# Editing a nanobody against a Devosia metal-sulfur cluster assembly factor

The target, a metal-sulfur cluster assembly factor from Devosia: MTFEPSIAPSLQPSLARVLDPEIGINIVDLGLVYLAQERDRHIDVQMTLTSRACPMGRLVIEEVRDQVASDFPAAVTVNIELVWDPPWNPDFINDAGRRALGRQPKGNS

The starting nanobody (VHH): QVQLQESGGGLVQAGGSLRLSCAVSGIDFDKNYLYWYRQAPGKQRELVAIITLVGRAEYADSAKGRFTISRDNTKNTVYLQMDNLKPEDTAVYYCNARIAGVEYWGQGTQVTVSS

Predicted structure:
């Protein structure tokens, strides 16, 4: 199954400054952001965590809100939705995340 | 090479205060979260506080309202201000950073709170 998140390029830098507090890699490269879009100054982010048991989930969500609000001060709303379908999978980590972890890109290495 | 060096520990009476410091080198300090952990004798190491890139802090329940984590990006130093100390705060306190799945730890600084 190919993981294909939908992240508006204008939002990616804000989201990439948010780190997963257990791993220390940004949430975009870890594949935790499933959707990020802006329409008429309403920003919607759908994201997940590496597990439902993650005790730092509130920290991650609040940091996303802070980074997006800081970069988009004209936004009318910033909505961050925690979603669990599909459940997060290490295969969702992108090539940059894999290089940071010392893993090879997908395919033969 | 990443190095973390804690200081500021010592003996203090209950109700007192201490300020711990952790000097960090070998990483891009302002682009990483910083952590304080502690370990009391016979117990597992436990998280005390986290500080993010923009200074958002989160605390373990046992530390809320009494401890304050802060960072100074110009000095590559993270701090833990500990107020209203209790005997159960007695532990070795460790500074920690996490970079791409690798954890880095300092040697720790002893905090002892007498009743």

The site combined a target loop, running from Val18 to Ile25, with Met56 and a helix bearing Leu59 and the acidic Glu62, Glu63 and Asp66. The nanobody's CDR1 and CDR3 met the loop, while CDR2 faced the helix. Numbering is sequential along each chain and follows no antibody scheme. All structures and outcomes here were computed, and none was measured in a lab.

## First contacts at the loop and helix

Round 1 made the edit Y33F in CDR1, where Tyr33 lay against target Leu19 and Pro21 and hydrogen-bonded to the Leu19 backbone. Predicted affinity fell sharply, and the variant could not be placed reliably on the target. Phenylalanine lacks only the hydroxyl, so that hydrogen bond was probably an important anchor.

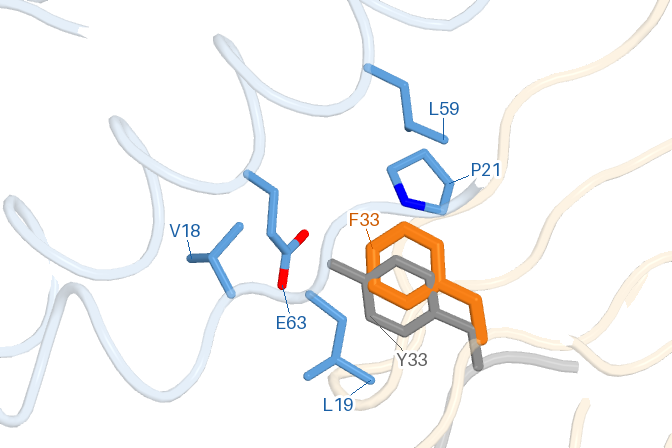
Y33F, with the old side chain in gray, the new one in orange, and target residues including Leu19 and Pro21 in blue. Dashes in these pictures mark polar contacts in a single prediction; some don't hold up in repeat predictions, and the text doesn't count them.

Round 2 tried T52V in CDR2, replacing a threonine that touched and hydrogen-bonded to target Glu63. Predicted affinity was about the same, so the starting design remained the current lead. The similarly shaped valine rested on target Leu59 and Glu63, and the backbone of binder Leu53 picked up a bond to Glu63. These contacts may have offset the missing hydroxyl and the loss of binder Arg56's salt bridge to that glutamate.

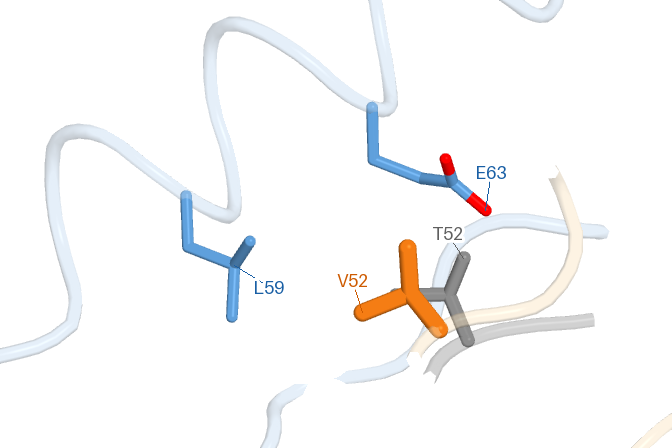
T52V beside target Leu59 and Glu63.

Round 3 introduced R98K in CDR3, where the arginine touched target Glu22 and hydrogen-bonded to the Pro21 backbone. The variant was predicted to bind more tightly and became the current lead. Lysine kept only the Glu22 contact, but binder Ala100 gained a backbone bond to target Gly24, and both it and binder Ile99 reached target Gln104. A slimmer cation may have let CDR3 settle better while keeping a positive charge beside Glu22.

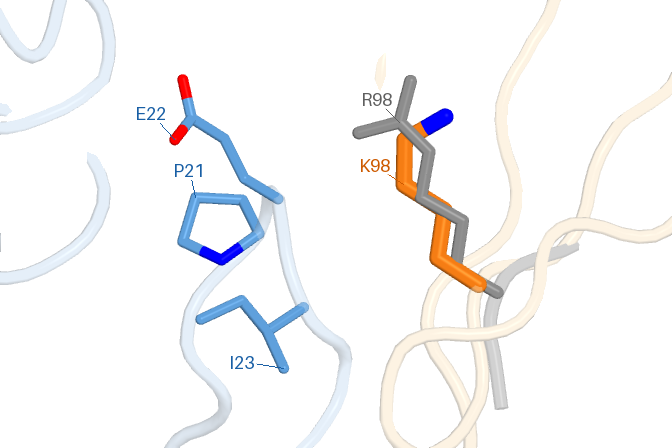
R98K beside target Pro21, Glu22 and Ile23.

## The helix edge, loop and target tail

Round 4 tested E58D. In the current lead, binder Glu58 formed a salt bridge with target Arg58 and leaned on Leu59. The edit was expected to make little difference and was not kept. The shorter aspartate lost the bridge and only grazed Leu59, suggesting that this charge pair contributed little.

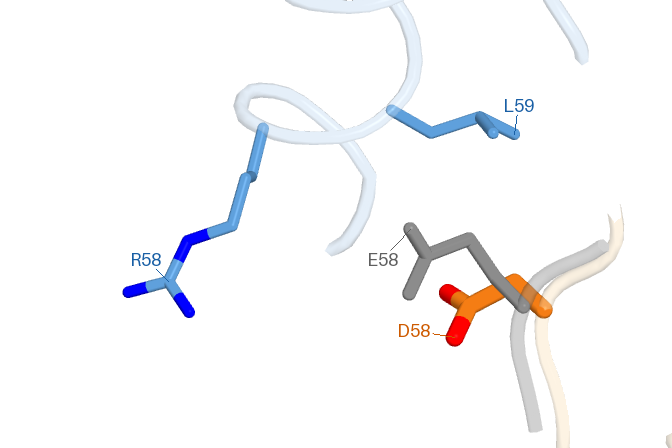
E58D beside target Arg58 and Leu59.

Round 5 combined Y33M, R56K and A100Q. Binder Tyr33 held the target's Leu19 backbone, and binder Arg56 paired with target Asp66. Binder Ala100 made backbone bonds to target Ile23 and Gly24 and touched target Ile25, Ala100 and Gln104. The set was predicted to destabilize the complex greatly, and no dependable pose emerged. Given round 1, losing the tyrosine could have been enough, leaving the other edits unjudged.

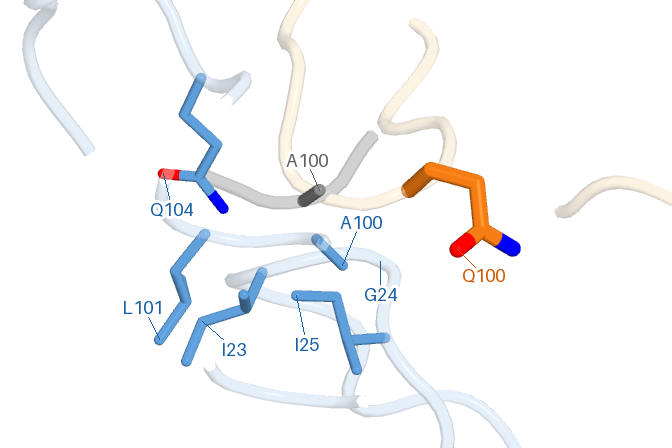
A100Q near target Ile23, Gly24, Ile25 and Ala100.

Round 6 paired I99V with V102Y. Both binder residues touched the target's C-terminal tail, Ile99 at Gln104 and Val102 from Gln104 to Lys106. The result was a poorer predicted binder. Val99 merely brushed target Ile23, Tyr102 found no stable partner, and the backbone bond to target Gly24 disappeared. Either size change could have unsettled CDR3.

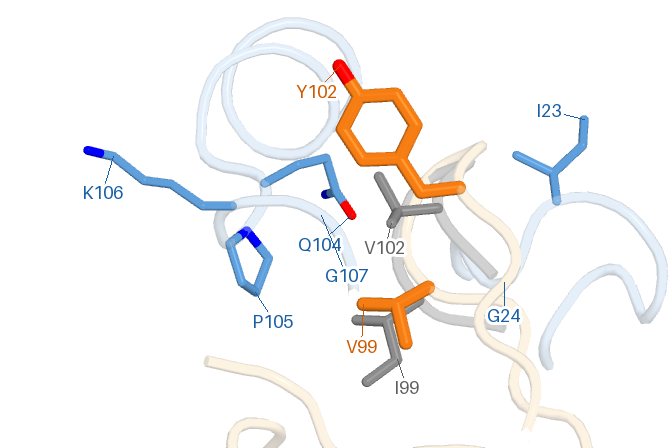
I99V and V102Y with target Ile23, Gly24 and Gln104 through Gly107.

Round 7 made Y35D, T52S and Y104T. The original residues hydrogen-bonded to the target's Pro21 backbone, Glu63 and Gln104, respectively. Predicted affinity dropped steeply. Ser52 preserved its bond, but Asp35 scarcely reached target Met56, and Thr104 made no lasting contact. The two missing tyrosines were the likelier causes, since short side chains cannot span the same distance.

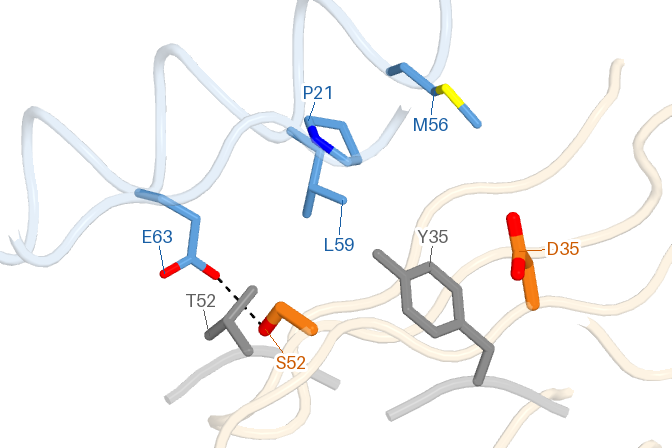
Y35D and T52S with target Pro21, Met56, Leu59 and Glu63.

Round 8 tried V54L and K98P. Binder Val54 lightly touched target Glu63 and Gln67, while Lys98 lay against target Glu22. This variant was predicted to bind more weakly. Leu54 packed against target Asp66 and Gln67, and Pro98 still met Glu22, but binder Ile99 and Tyr104 lost interactions with target Gln104. Proline removes the charge and restricts the backbone, which may have outweighed the added packing.

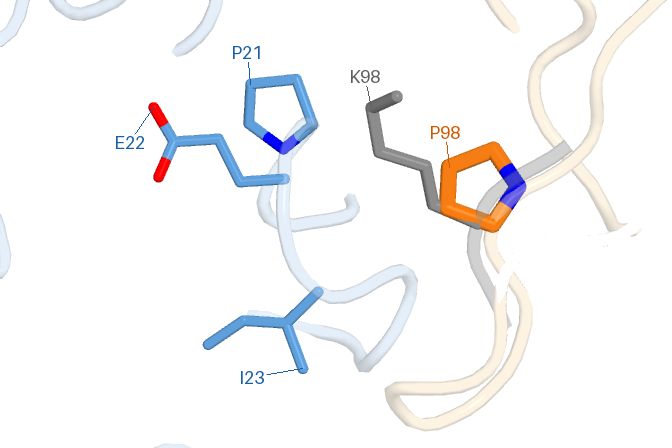
K98P beside target Pro21, Glu22 and Ile23.

Round 9 combined E58A, I99R and A100G. Binder Glu58 had paired with target Arg58, Ile99 had touched target Gln104, and Ala100 had bonded to the target loop's backbone. Together the edits were expected to hurt badly. Ala58 touched target Met56, but Arg99 and Gly100 only skimmed the surface, and position 100 lost its backbone bonds. Glycine's flexibility may have loosened CDR3, though the arginine could also have contributed.

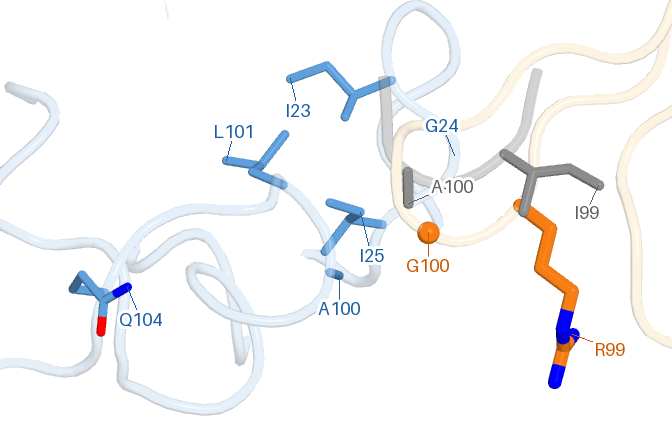
I99R and A100G near target Ile23, Gly24, Ile25 and Gln104.

## Along the target loop's backbone

Round 10 paired Y33M with G101H. Binder Tyr33 bonded to the backbone of target Leu19, and binder Gly101 to that of target Ile23. The variant was a far poorer predicted binder, with no trustworthy placement. Methionine cannot replace the tyrosine's hydrogen bond, and histidine may also have fitted poorly in place of glycine.

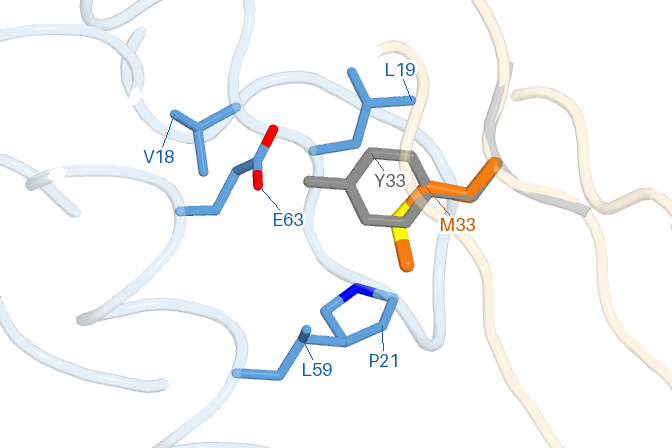
Y33M laid onto the earlier design's pose, near target Leu19 and Pro21.

Round 11 tested Y33D and I99L, changing the tyrosine on target Leu19 and Pro21 and the isoleucine on target Gln104. Predicted binding was much weaker, and the model found no convincing complex. Aspartate was the likelier problem, because it has neither a ring to lay against proline nor a hydroxyl to donate a hydrogen bond.

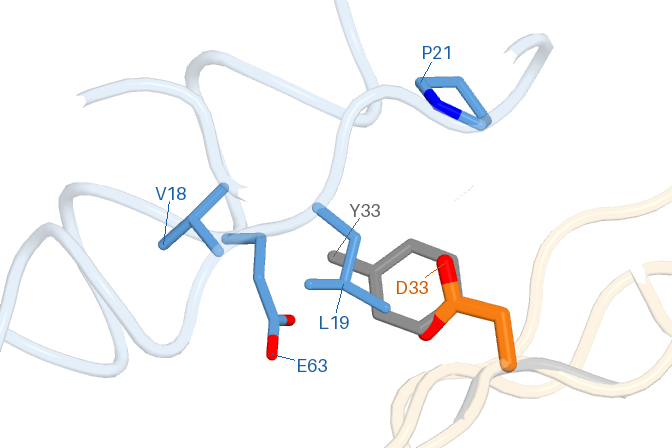
Y33D laid onto the earlier design's pose, near target Val18, Leu19 and Pro21.

Round 12 made Y35G, T52V and G101N, at residues bonded to target Pro21, Glu63 and Ile23, respectively. The combination was predicted to destabilize the complex severely. The nanobody shifted, and its Asn101 hydrogen-bonded to target Asn26 and Asp29. Meanwhile, binder Gly35 made no stable contact and Tyr33 slipped off target Pro21. T52V alone had been neutral, so the other edits probably cost more than the new bonds repaid.

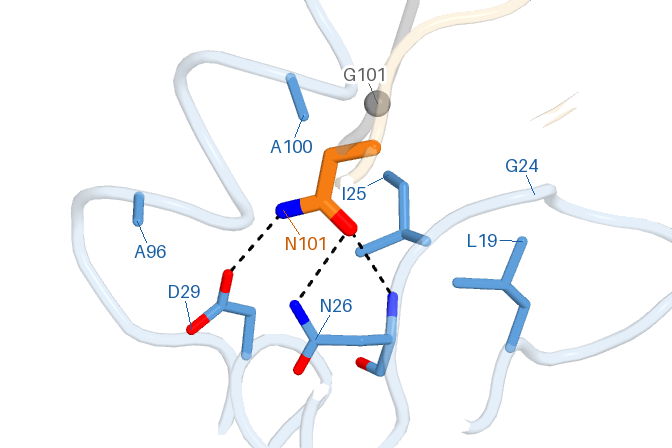
G101N near target Ile25, Asn26 and Asp29, with the old binder laid onto the new pose.

## The rim of the site and CDR3

Round 13 tried E58N, again replacing the glutamate that met target Arg58 and Leu59. Predicted affinity was essentially unchanged, and the current lead still carried only R98K. Asparagine kept the Leu59 contact without the salt bridge, another sign that the bridge was dispensable. Binder Ile99 and Tyr104 also lost tail contacts, so those losses alone probably did not explain the earlier declines.

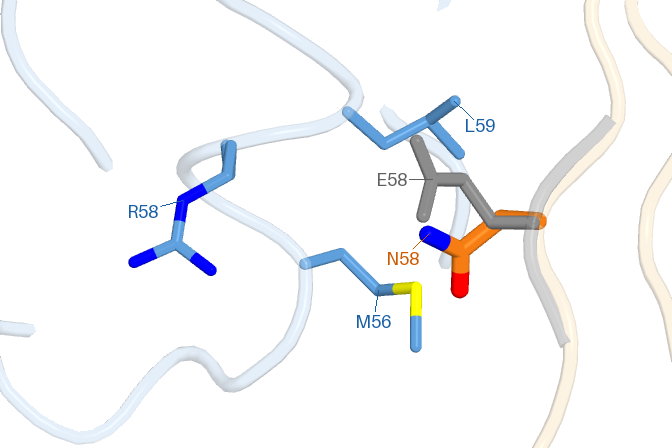
E58N with target Met56, Arg58 and Leu59.

Round 14 paired V102L with Y104G, at binder residues that together covered target Gln104 through Gly107. The variant was predicted to bind far more weakly. Neither replacement held on to the target, and binder Ala100 lost its backbone bond to target Ile23. The original pair may have helped support the shape of CDR3.

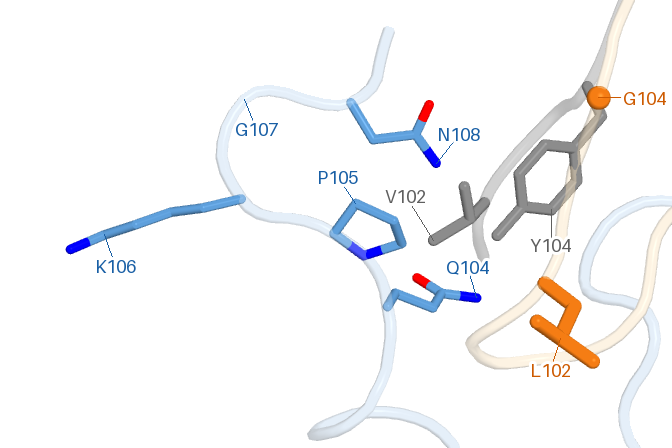
V102L and Y104G beside target Gln104 through Asn108.

Round 15 combined A100I, V102F and Y104H, changing the alanine bonded to target Ile23 and Gly24 and the same two tail-facing residues. Predicted affinity fell a long way. Without a reliable pose, contacts could not explain why, although crowding by the branched isoleucine or bulky phenylalanine was plausible.

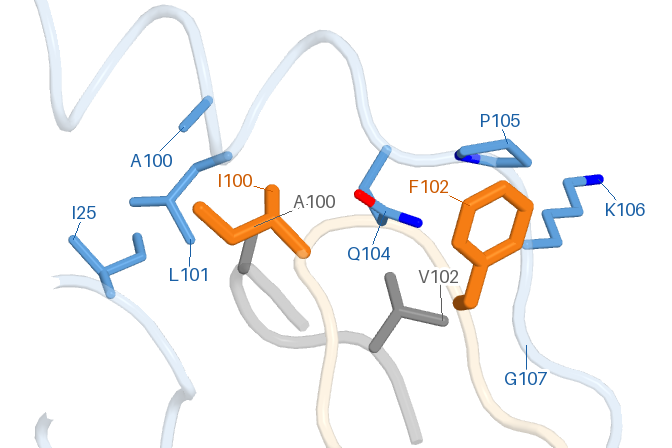
A100I and V102F laid onto the earlier design's pose, near target Ile25, Ala100 and Gln104.

Round 16 made V54G and A100Q. Binder Val54 only grazed target Glu63 and Gln67, while binder Ala100 bonded to target Ile23 and Gly24. The pair was predicted to stabilize the complex and joined R98K in the current lead. The Gly54 backbone now hydrogen-bonded to target Glu63. Gln100 retained the Gly24 bond and contact with target Ala100, though the Ile23 bond and several tail contacts went. The new helix bond may have driven the gain, but neither edit was tested alone.

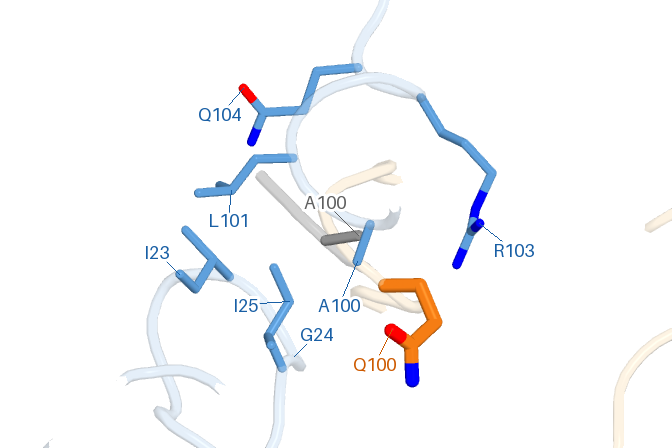
A100Q with target Gly24, Ile25, Ala100 and Gln104.

## CDR2 and its neighbors

Round 17 tested N32Y, I50G and V102I. Binder Ile50 sat against target Met56 and Leu59, whereas Asn32 only brushed target Leu19 and Val102 the tail. The edits were expected to hurt greatly, and no credible pose was found. Stripping the side chain from a hydrophobic contact made I50G the main suspect, though it was not isolated.

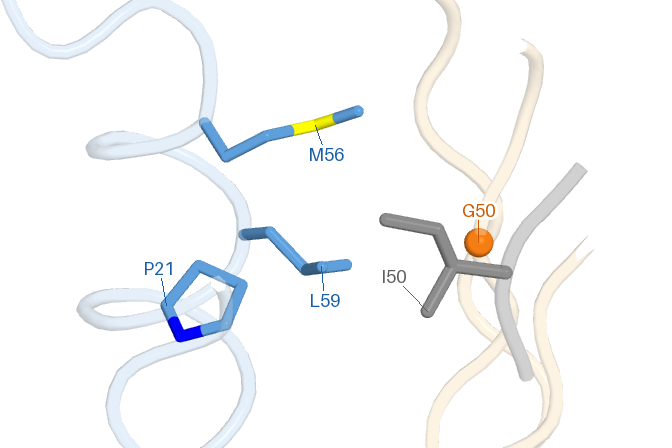
I50G beside target Pro21, Met56 and Leu59.

Round 18 introduced L34M, G54T and A57T. Of these binder positions, only Gly54 consistently contacted the target, through its backbone bond to Glu63. Predicted affinity rose, and all three edits entered the current lead. Thr54 kept that bond, added hydrogen bonds to target Glu63 and Asp66, and packed against both and Gln67. The backbone of binder Leu53 also bonded to Glu63. Met34 had no stable target contact and Thr57 hardly touched target Leu59, so Thr54 was the likeliest contributor. It is about the size of the original valine but offers a hydroxyl to the helix's carboxylates.

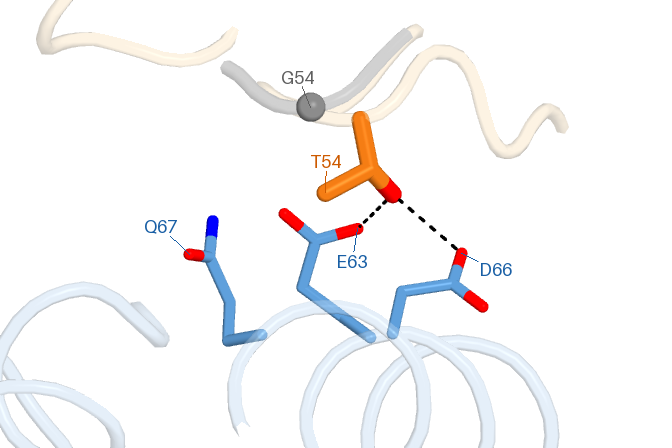
G54T with target Glu63, Asp66 and Gln67.

Round 19 paired L53Y with G101Y. Binder Leu53 touched target Arg17 and bonded to Glu63, while binder Gly101 bonded to target Ile23. This was a much poorer predicted binder and was dropped. Tyr53 reached the Arg17 backbone, but Tyr101 lost hold of the target, and the binder's backbone bonds to Glu63 and Gly24 vanished. The large rings may have displaced both CDRs.

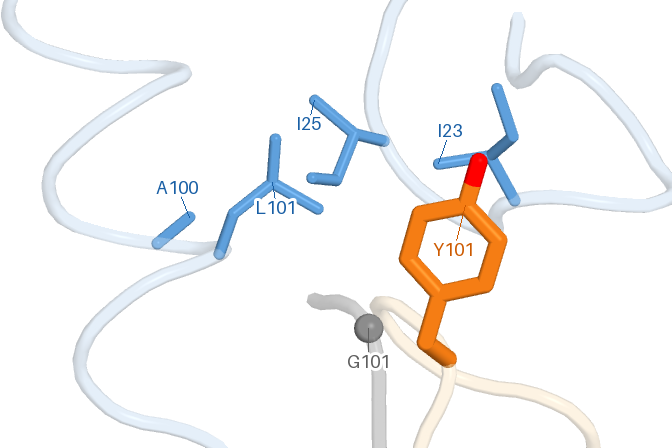
G101Y near target Ile23, Ile25, Ala100 and Leu101.

## The whole interface

The best design carried L34M, V54T, A57T, R98K and A100Q. It had a confidently modelled interface and was predicted to bind far more tightly than the start.

Its sequence: QVQLQESGGGLVQAGGSLRLSCAVSGIDFDKNYMYWYRQAPGKQRELVAIITLTGRTEYADSAKGRFTISRDNTKNTVYLQMDNLKPEDTAVYYCNAKIQGVEYWGQGTQVTVSS

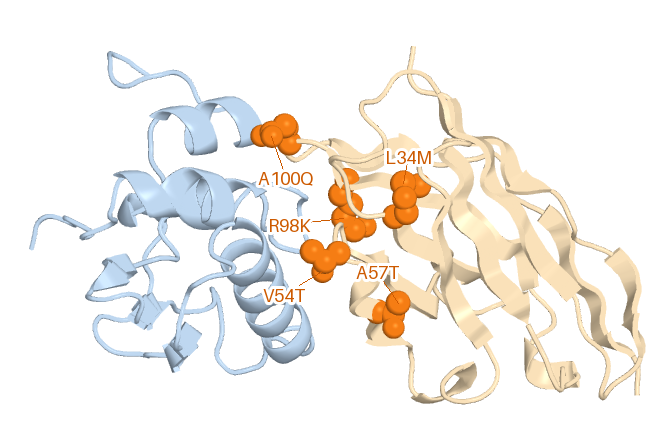
The final complex, with the target in pale blue, the binder in pale orange, and side chains that differ from the start as orange spheres.

At the target loop, the predictions favored a binder that hydrogen-bonds to exposed backbone. That meant tyrosines at binder positions 33 and 35, with their rings against target Pro21, and CDR3 backbone at 100 and 101 pairing with target Gly24 and Ile23. Lysine was preferred over arginine at 98, and either alanine or glutamine served at 100. The evidence was cleanest for Tyr33 and Lys98, each tested by a single edit.

At the helix, the predictions favored hydrophobic Ile50 on the binder covering target Met56 and Leu59, with hydrogen-bond donors and positive charge, as in binder Thr54 and Arg56, facing the acidic residues. Binder position 52 accepted threonine or valine, and position 58 did not need its salt bridge.

The changes they disfavored, mostly seen in combinations, were replacing either CDR1 tyrosine, cutting binder Ile50 or Tyr104 down to glycine, putting proline at 98 or glycine at 100, and adding bulk at 101 or 102. New side-chain contacts did not rescue variants that lost their hold on the target loop's backbone.